# Fitting a minibinder to a hydrogenase maturation protease

How do you cover a greasy patch of protein without stranding the polar groups around it? This site on a bacterial hydrogenase maturation protease offers leucine, methionine and tryptophan side chains on a set of strands. Beside them lie charged residues and a run of glycines, which present only backbone.

Target sequence: MTSNATPFTVQLRSDGYLVLPVSLAQRFFPADTLLAMPRGNELWLLPTRGPGGGGLLLKQRNPAGDRSVLVREVLHDDGPTGDLPAFWDDERGALRVALVPASSMTTQMTTHSFTDIS

Starting binder, 92 residues long: DDEDLRLFDIELGNRTIYFILMEPKGNRDLTDKEKREKIIKILKKYGFDKDKLISRKEFKKIYEELKKEMPNLEQALLYSDNGKLIQSAEKQ

Predicted starting complex, target first:
């Protein structure tokens, strides 16, 4: 499997709401429902078929159409909040949200500023 | 055979629930129909079809019983019909 997926960014608010950008929600959760599944240091979001097919309802967060869903009950009490990286796992049909700050990962990887020295 | 996550929508008594099994890299001896039937049987054993609530301790026993049939089972999750997580259990 070659993963060319650029990581998405979702926001976990301190009040326990997970905010999905409109483009990501429309792409992977077109029926506006999902099940949230805790797995280690990740939160897995499984799209469902809409209100008749079960799941938590994604509610519109703002006029731009961003979606939110309350996930407090499936998370550890002390997980990170703020911007979190996510990627779509095709084989499992789930959006996998990493419970680590996205900015932390970006900061650790950028080191090419010394090209001028060489 | 790459279906690690299985979602079962189950009607039991007067309610619909959702049951998720995470069973990676299984040599799977059971079909989805057989898995559904075992989930239903075990939930009935614990009185779920009669409005009895299932405690965390009871759900852990349910997970261990399922694991006897599905040795690679890593996680089992029970959801209400509106998507609220009721109980979960996982491999230690």
């Amino acid at each position: 499997m070659t993963s060319n997926a650029t990581p998405f960014t979702v926001q976990l608010r301190s009040d326990g709401y997970l905010v999905l950008p409109v483009s990501l929600a429309q792409r992977f959760f077109p029926a506006d429902t999902l099940l949230a599944m805790p797995r280690g240091n990740e939160l897995w979001l499984l799209p469902t078929r809409g209100p008749g097919g079960g799941g938590l309802l994604l509610k519109q967060r703002n006029p731009a159409g961003d979606r939110s869903v309350l996930v407090r009950e499936v998370l550890h009490d002390d997980g990170p909040t703020g911007d979190l990286p996510a990627f779509w796992d095709d084989e499992r049909g789930a959006l996998r949200v990493a419970l680590v700050p996205a900015s932390s990962m970006t900061t650790q990887m950028t080191t090419h500023s010394f090209t001028d020295i060489s | 055979d790459d279906e690690d996550l299985r979602l079962f929508d189950i009607e039991l008594g007067n309610r619909t629930i959702y049951f998720i099994l995470m069973e990676p890299k299984g040599n799977r001896d059971l079909t989805d129909k057989e898995k559904r039937e075992k989930i239903i049987k075990i939930l009935k054993k614990y009185g779920f079809d009669k409005d009895k609530l299932i405690s965390r301790k009871e759900f852990k026993k349910i997970y261990e019983e399922l694991k006897k049939e599905m040795p690679n089972l890593e996680q089992a999750l029970l959801y209400s019909d509106n998507g609220k997580l009721i109980q979960s259990a996982e491999k230690q």

Every structure and outcome here is a computer prediction, untested by experiment.

At the start, binder residues L5, L7, I20, M22, L77 and Y79 cover the patch formed by the target's L35, M37, W44 and L46. Binder Y18 meets the glycines, while D4, E74 and K84 form salt bridges with target R92, R39 and E73, respectively. Each round mutates the best design so far, called the parent.

## Round 1: E74Q/Q75F

What happens when E74Q/Q75F alters the binder's third strand? The model finds binding far less likely and cannot place the binder reliably. In the parent, both residues engage target R39, and Q75 also hydrogen-bonds to the backbone of target P38. Glutamine lacks the charge and phenylalanine the polar groups, so either mutation could be responsible.

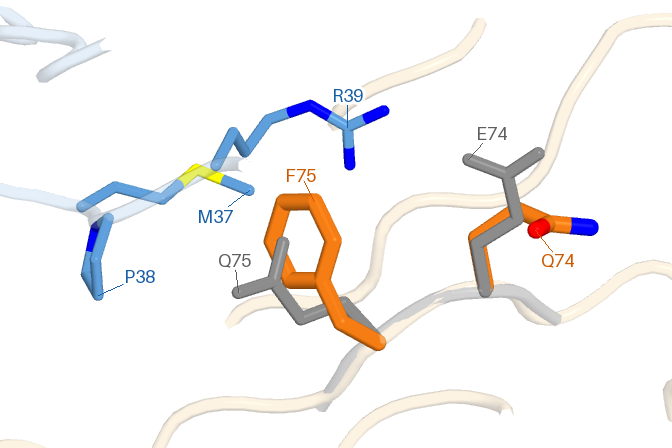
E74Q/Q75F overlaid on the parent's pose near target M37, P38 and R39, with old side chains gray, new ones orange and target residues blue. In every panel, a dashed line is a polar contact in that particular model; the text counts only contacts that most of the models share.

## Round 2: D4I/L85E

How does D4I/L85E fare, changing the first strand and a loop? It is much less likely to bind, by the model, with no dependable arrangement. Isoleucine cannot keep D4's salt bridge to target R92, and glutamate puts charge where L85 rested against target V74. This round cannot separate those effects.

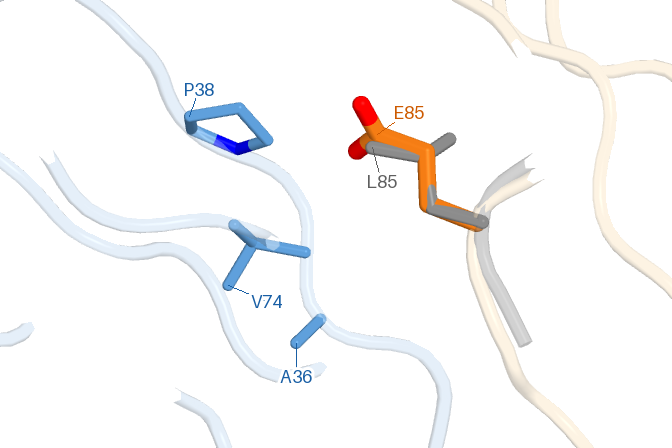
L85E overlaid on the parent's pose, with target A36, P38 and V74.

## Round 3: L5F

Does an aromatic ring suit the first strand, as in L5F? Predicted binding becomes far less likely, and the binder's position is uncertain. L5 nestles among target M37, W44 and L46. Phenylalanine is also hydrophobic, so its size or shape is the probable obstacle.

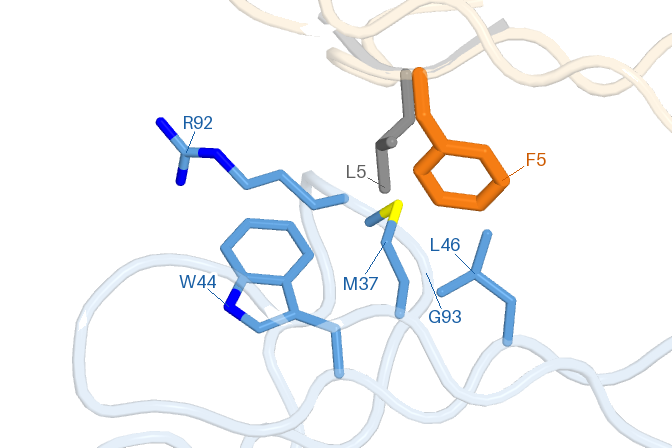
L5F with target M37, W44, L46 and R92.

## Round 4: L85D

What about the loop mutation L85D? The model rates binding much less likely and settles on no clear complex. Both acids tried here have now fared badly, this one unaccompanied, suggesting that target V74 needs a nonpolar neighbor.

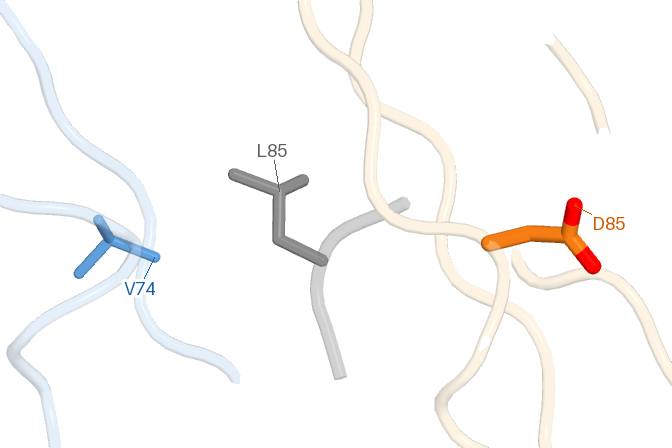
L85D overlaid on the parent's pose beside target V74.

## Round 5: E90K

What does reversing a charge on the fourth strand, E90K, do? The design is more likely to bind, by the model, and becomes the parent. Neither side chain has a lasting contact with the target, so local contacts do not explain the gain.

The binder does shift. Its E3 gains a salt bridge to target R39 and a backbone hydrogen bond to target R92, and its Y18 now rests on target L35. The salt bridges from binder D4 and E74 disappear, as does Q75's bond to target P38.

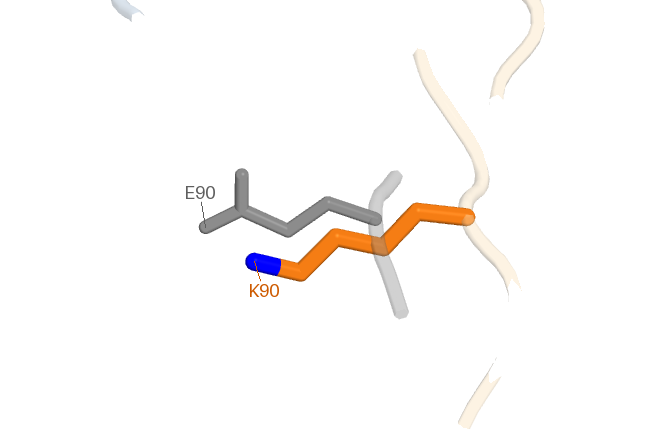
E90K, with no target residue near enough to draw.

## Round 6: E3N

Can an amide stand in for an acid on the first strand, with E3N? Binding is far less likely in the prediction, which gives no trustworthy placement. Asparagine is shorter and neutral, so the likely cost is E3's salt bridge to target R39.

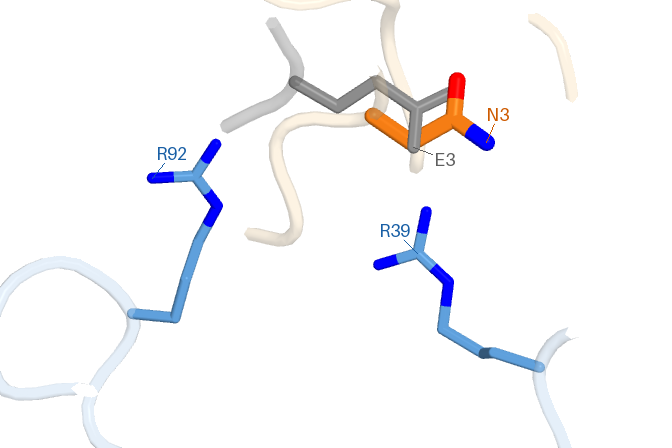
E3N with target R39 and R92.

## Round 7: M22F

How does the second strand take M22F? The modelled chance of binding falls. M22 lies against target W44, while phenylalanine also reaches target M37, R39 and R92. Binder D4 regains its salt bridge to R92, but binder E3 loses its links to both arginines. The broader packing may come at the expense of more useful polar contacts.

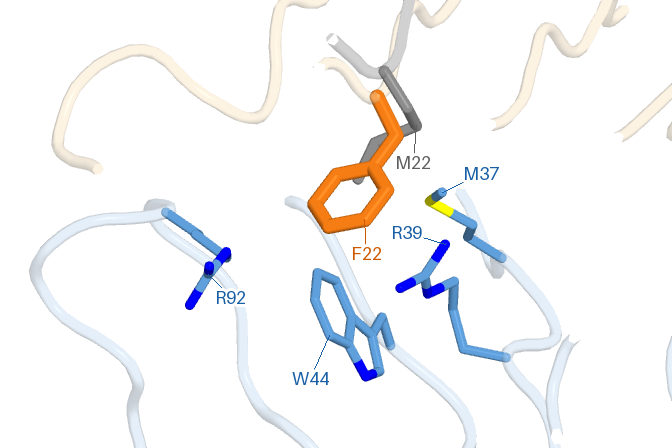
M22F among target M37, R39, W44 and R92.

## Round 8: L77Y

What follows from L77Y on the third strand? The model judges binding more likely, and the mutation is carried forward. Tyrosine preserves leucine's contact with target M37 and adds a hydrogen bond to the backbone of target P38. A ring tipped with a hydroxyl seems well suited to this boundary between grease and exposed backbone.

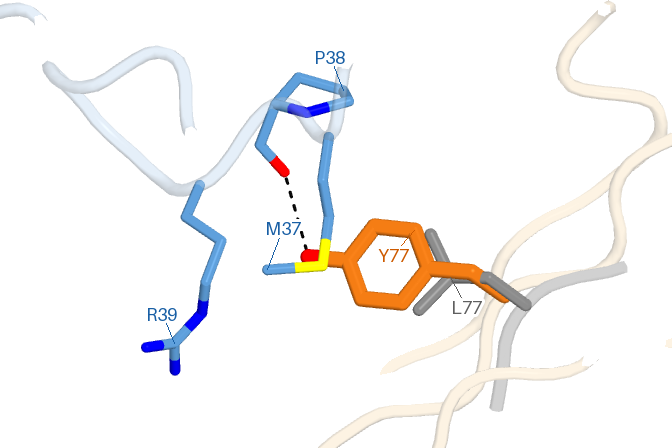
L77Y with target M37, P38 and R39.

## Round 9: Y77M

Would a flexible side chain serve at that position, as in Y77M? This variant is much less likely to bind, by the model, and has no reliable docking position. Methionine could plausibly cover target M37, but cannot donate tyrosine's hydrogen bond to target P38. Leucine docked without that bond, so shape or flexibility probably matters too.

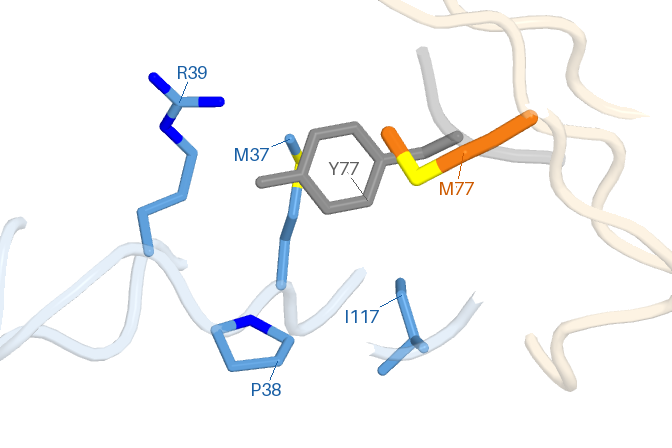
Y77M near target M37, P38, R39 and I117.

## Round 10: G83N

What if G83N gives a loop glycine a side chain? The predicted likelihood of binding drops sharply. Glycine only grazes the target, whereas asparagine presses against target L35, A36 and L56 and hydrogen-bonds to A36's backbone.

Binder L7 and Y18 also gain contacts, but L5 leaves target M37 and M22 leaves target W44. Filling this gap may lever the binder off its central packing, or the loop may need glycine's unusual backbone freedom.

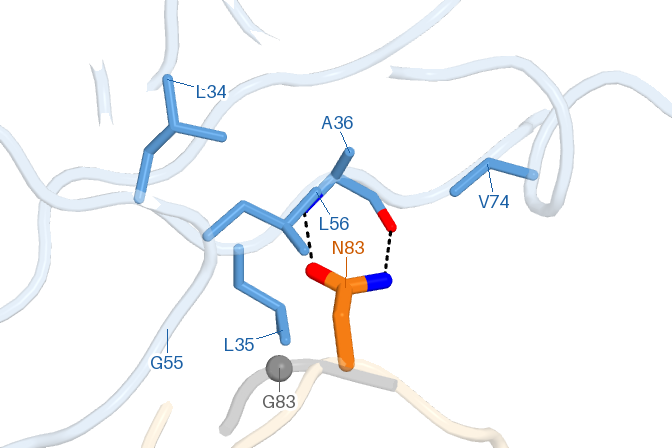
G83N with target L35, A36, G55 and L56.

## Round 11: E3Q/Y77W

Where does E3Q/Y77W take the first and third strands? By the model, binding becomes far less likely, with no well-defined complex. Glutamine removes the charge facing target R39, and the bulkier tryptophan lacks the hydroxyl available to target P38. Both positions have proved sensitive, so neither mutation can take sole blame.

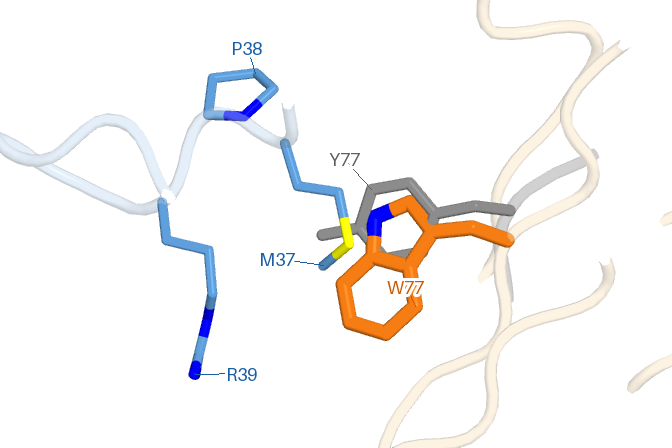
Y77W beside target M37, P38 and R39.

## Round 12: D9H/Y18N

What comes of D9H/Y18N, on the first and second strands? The pair makes predicted binding more likely and enters the parent. D9 had no persistent target contact, but histidine lies against target G53 and hydrogen-bonds to the backbone of target G52.

Binder N18 keeps tyrosine's contact with target L35 and its bond to G53's backbone, while giving up target T48 and G54. Elsewhere, binder K25 meets target E91, and binder D81 loses a backbone bond to target G55. Sharing the glycine stretch between two polar side chains may suit it, though neither mutation is tested alone.

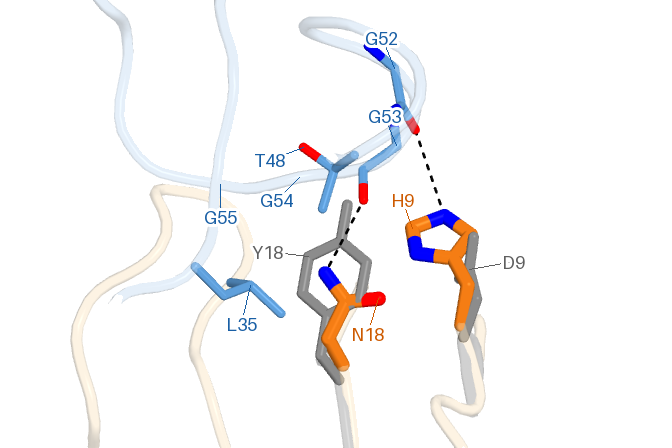
D9H/Y18N with target L35, T48 and G52 through G55.

## Round 13: M22I/D81N

How does M22I/D81N, pairing the second strand with a loop, compare? The model sees binding as about equally likely, so the parent stays. Isoleucine largely loses M22's packing against target R39 and W44, while N81 gains a backbone-to-backbone hydrogen bond with target G55. The two effects could be small or could cancel.

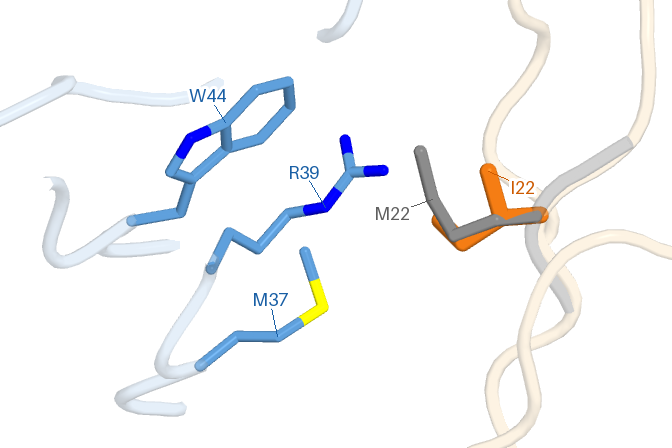
M22I with target M37, R39 and W44.

## Round 14: L5I

Is leucine interchangeable with its isomer on the first strand, in L5I? Binding comes out less likely in the model. Isoleucine keeps target W44 and L46 but trades M37 for R92, although binder M22 now reaches M37. Together with L5F, this suggests that the spot selects for leucine's shape as well as its greasiness.

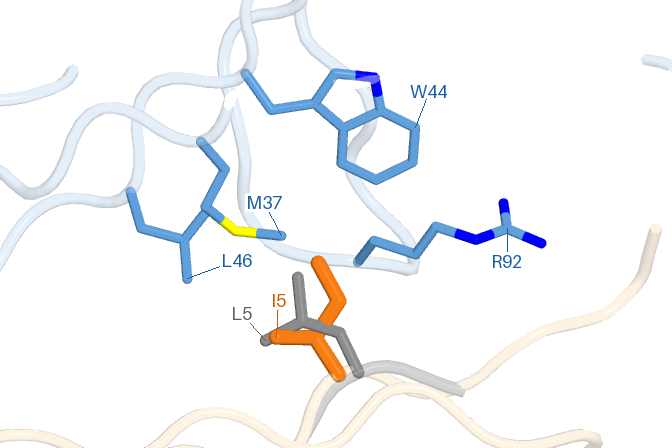
L5I among target M37, W44, L46 and R92.

## Round 15: L7K

What does L7K, a positive charge on the first strand, change? The predicted chance of binding is essentially unchanged, and the parent is retained. Leucine sits against target L35, while lysine only brushes L35 and L46. Binder K25 also loses touch with target E91. Perhaps position 7 is exposed enough for lysine's charge to reach water.

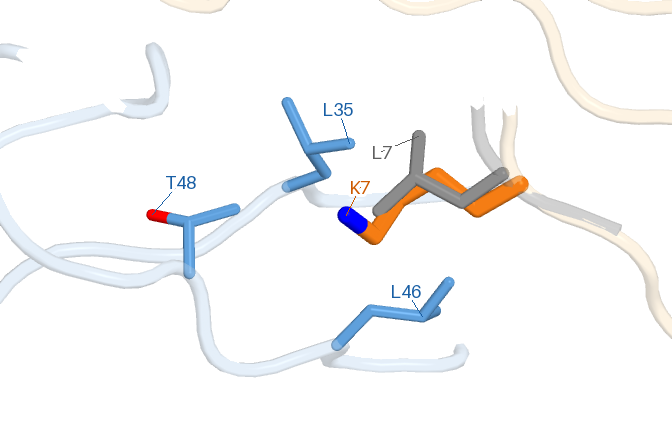
L7K near target L35, L46 and T48.

## Round 16: D81N

How does the loop mutation D81N behave alone? It leaves the design less likely to bind, by the model. D81 merely skims target G54 and G55, and N81 again forms the backbone bond to G55, so the contacts do not explain the decline. M22I apparently offset this cost in round 13, despite its reduced packing.

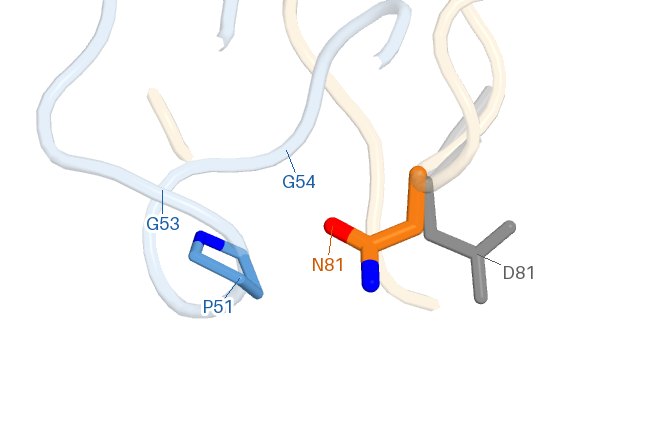
D81N with target P51, G53 and G54.

## Round 17: N82W

What about a large ring at the next loop position, N82W? The model puts binding at much lower odds. Like asparagine, tryptophan hardly meets target G55 and L56. Farther away, binder E3 releases target R39 and R92, K25 leaves target E91, and the starting salt bridges of D4 and E74 return. The harm may therefore be indirect, through a change in how the binder sits.

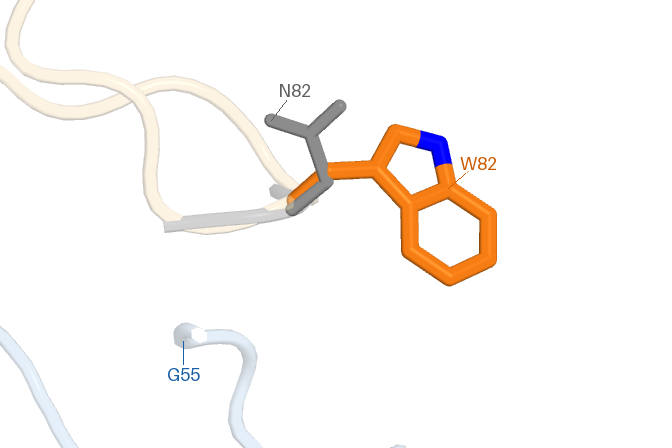
N82W beside target G55.

## Round 18: I20W

How does tryptophan do on the second strand, with I20W? Binding is predicted to be far less likely, and no convincing placement emerges. I20 rests on target M37 in the middle of the hydrophobic patch, where there is probably little room for a double ring.

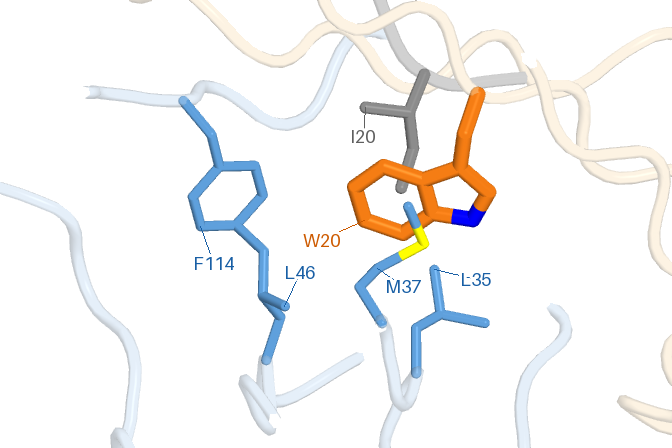
I20W with target L35, M37, L46 and F114.

## Round 19: L7K/I20K

What happens when L7K/I20K puts lysines on the first and second strands? The design is much less likely to bind, by the model, and its orientation is unresolved. In the parent, these positions cover target L35 and M37. Since L7K alone made little difference, suspicion falls on I20K, which would probably bury a charge against M37, though the lysines may also interact.

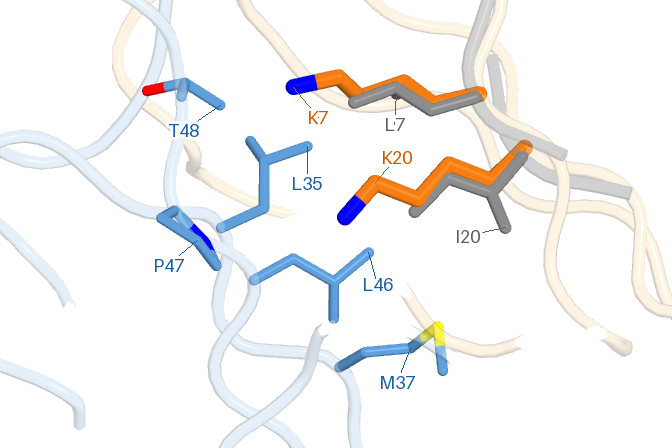
L7K/I20K overlaid on the parent's pose near target L35, M37 and L46.

## What this target asks of a binder

The best design is the parent from round 12, carrying D9H/Y18N/L77Y/E90K. By the model, it is far more likely to bind than the starting design.

Final sequence: DDEDLRLFHIELGNRTINFILMEPKGNRDLTDKEKREKIIKILKKYGFDKDKLISRKEFKKIYEELKKEMPNLEQAYLYSDNGKLIQSAKKQ

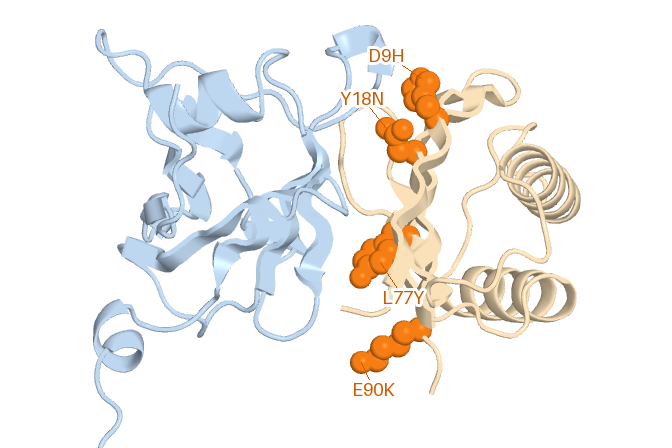
The final complex, with the target pale blue, the binder pale orange and side chains that differ from the start as orange spheres.

The predictions favor a hydrophobic center of closely fitted, moderately sized side chains. Binder L5 covers target M37, W44 and L46, with I20 on M37 and M22 against R39 and W44. Binder L85 supplies a nonpolar partner for target V74, while position 7 is more forgiving.

Around that center, they favor side chains that bond to exposed target backbone: binder Y77 to P38, Y79 to A36, and the H9 and N18 pair to G52 and G53. Target R39 is best served by an acid at binder position 3, accompanied by Q75. Lysine is preferred to glutamate at binder position 90, although it has no stable target contact.

The changes to avoid, by these predictions, are aromatic bulk at binder positions 5, 20, 22 and 82, an acid at 85, asparagine at 81 or 83, and probably a charge at 20. Several variants add contacts yet become less likely to bind in the model, so weigh each new contact against what the rest of the interface gives up.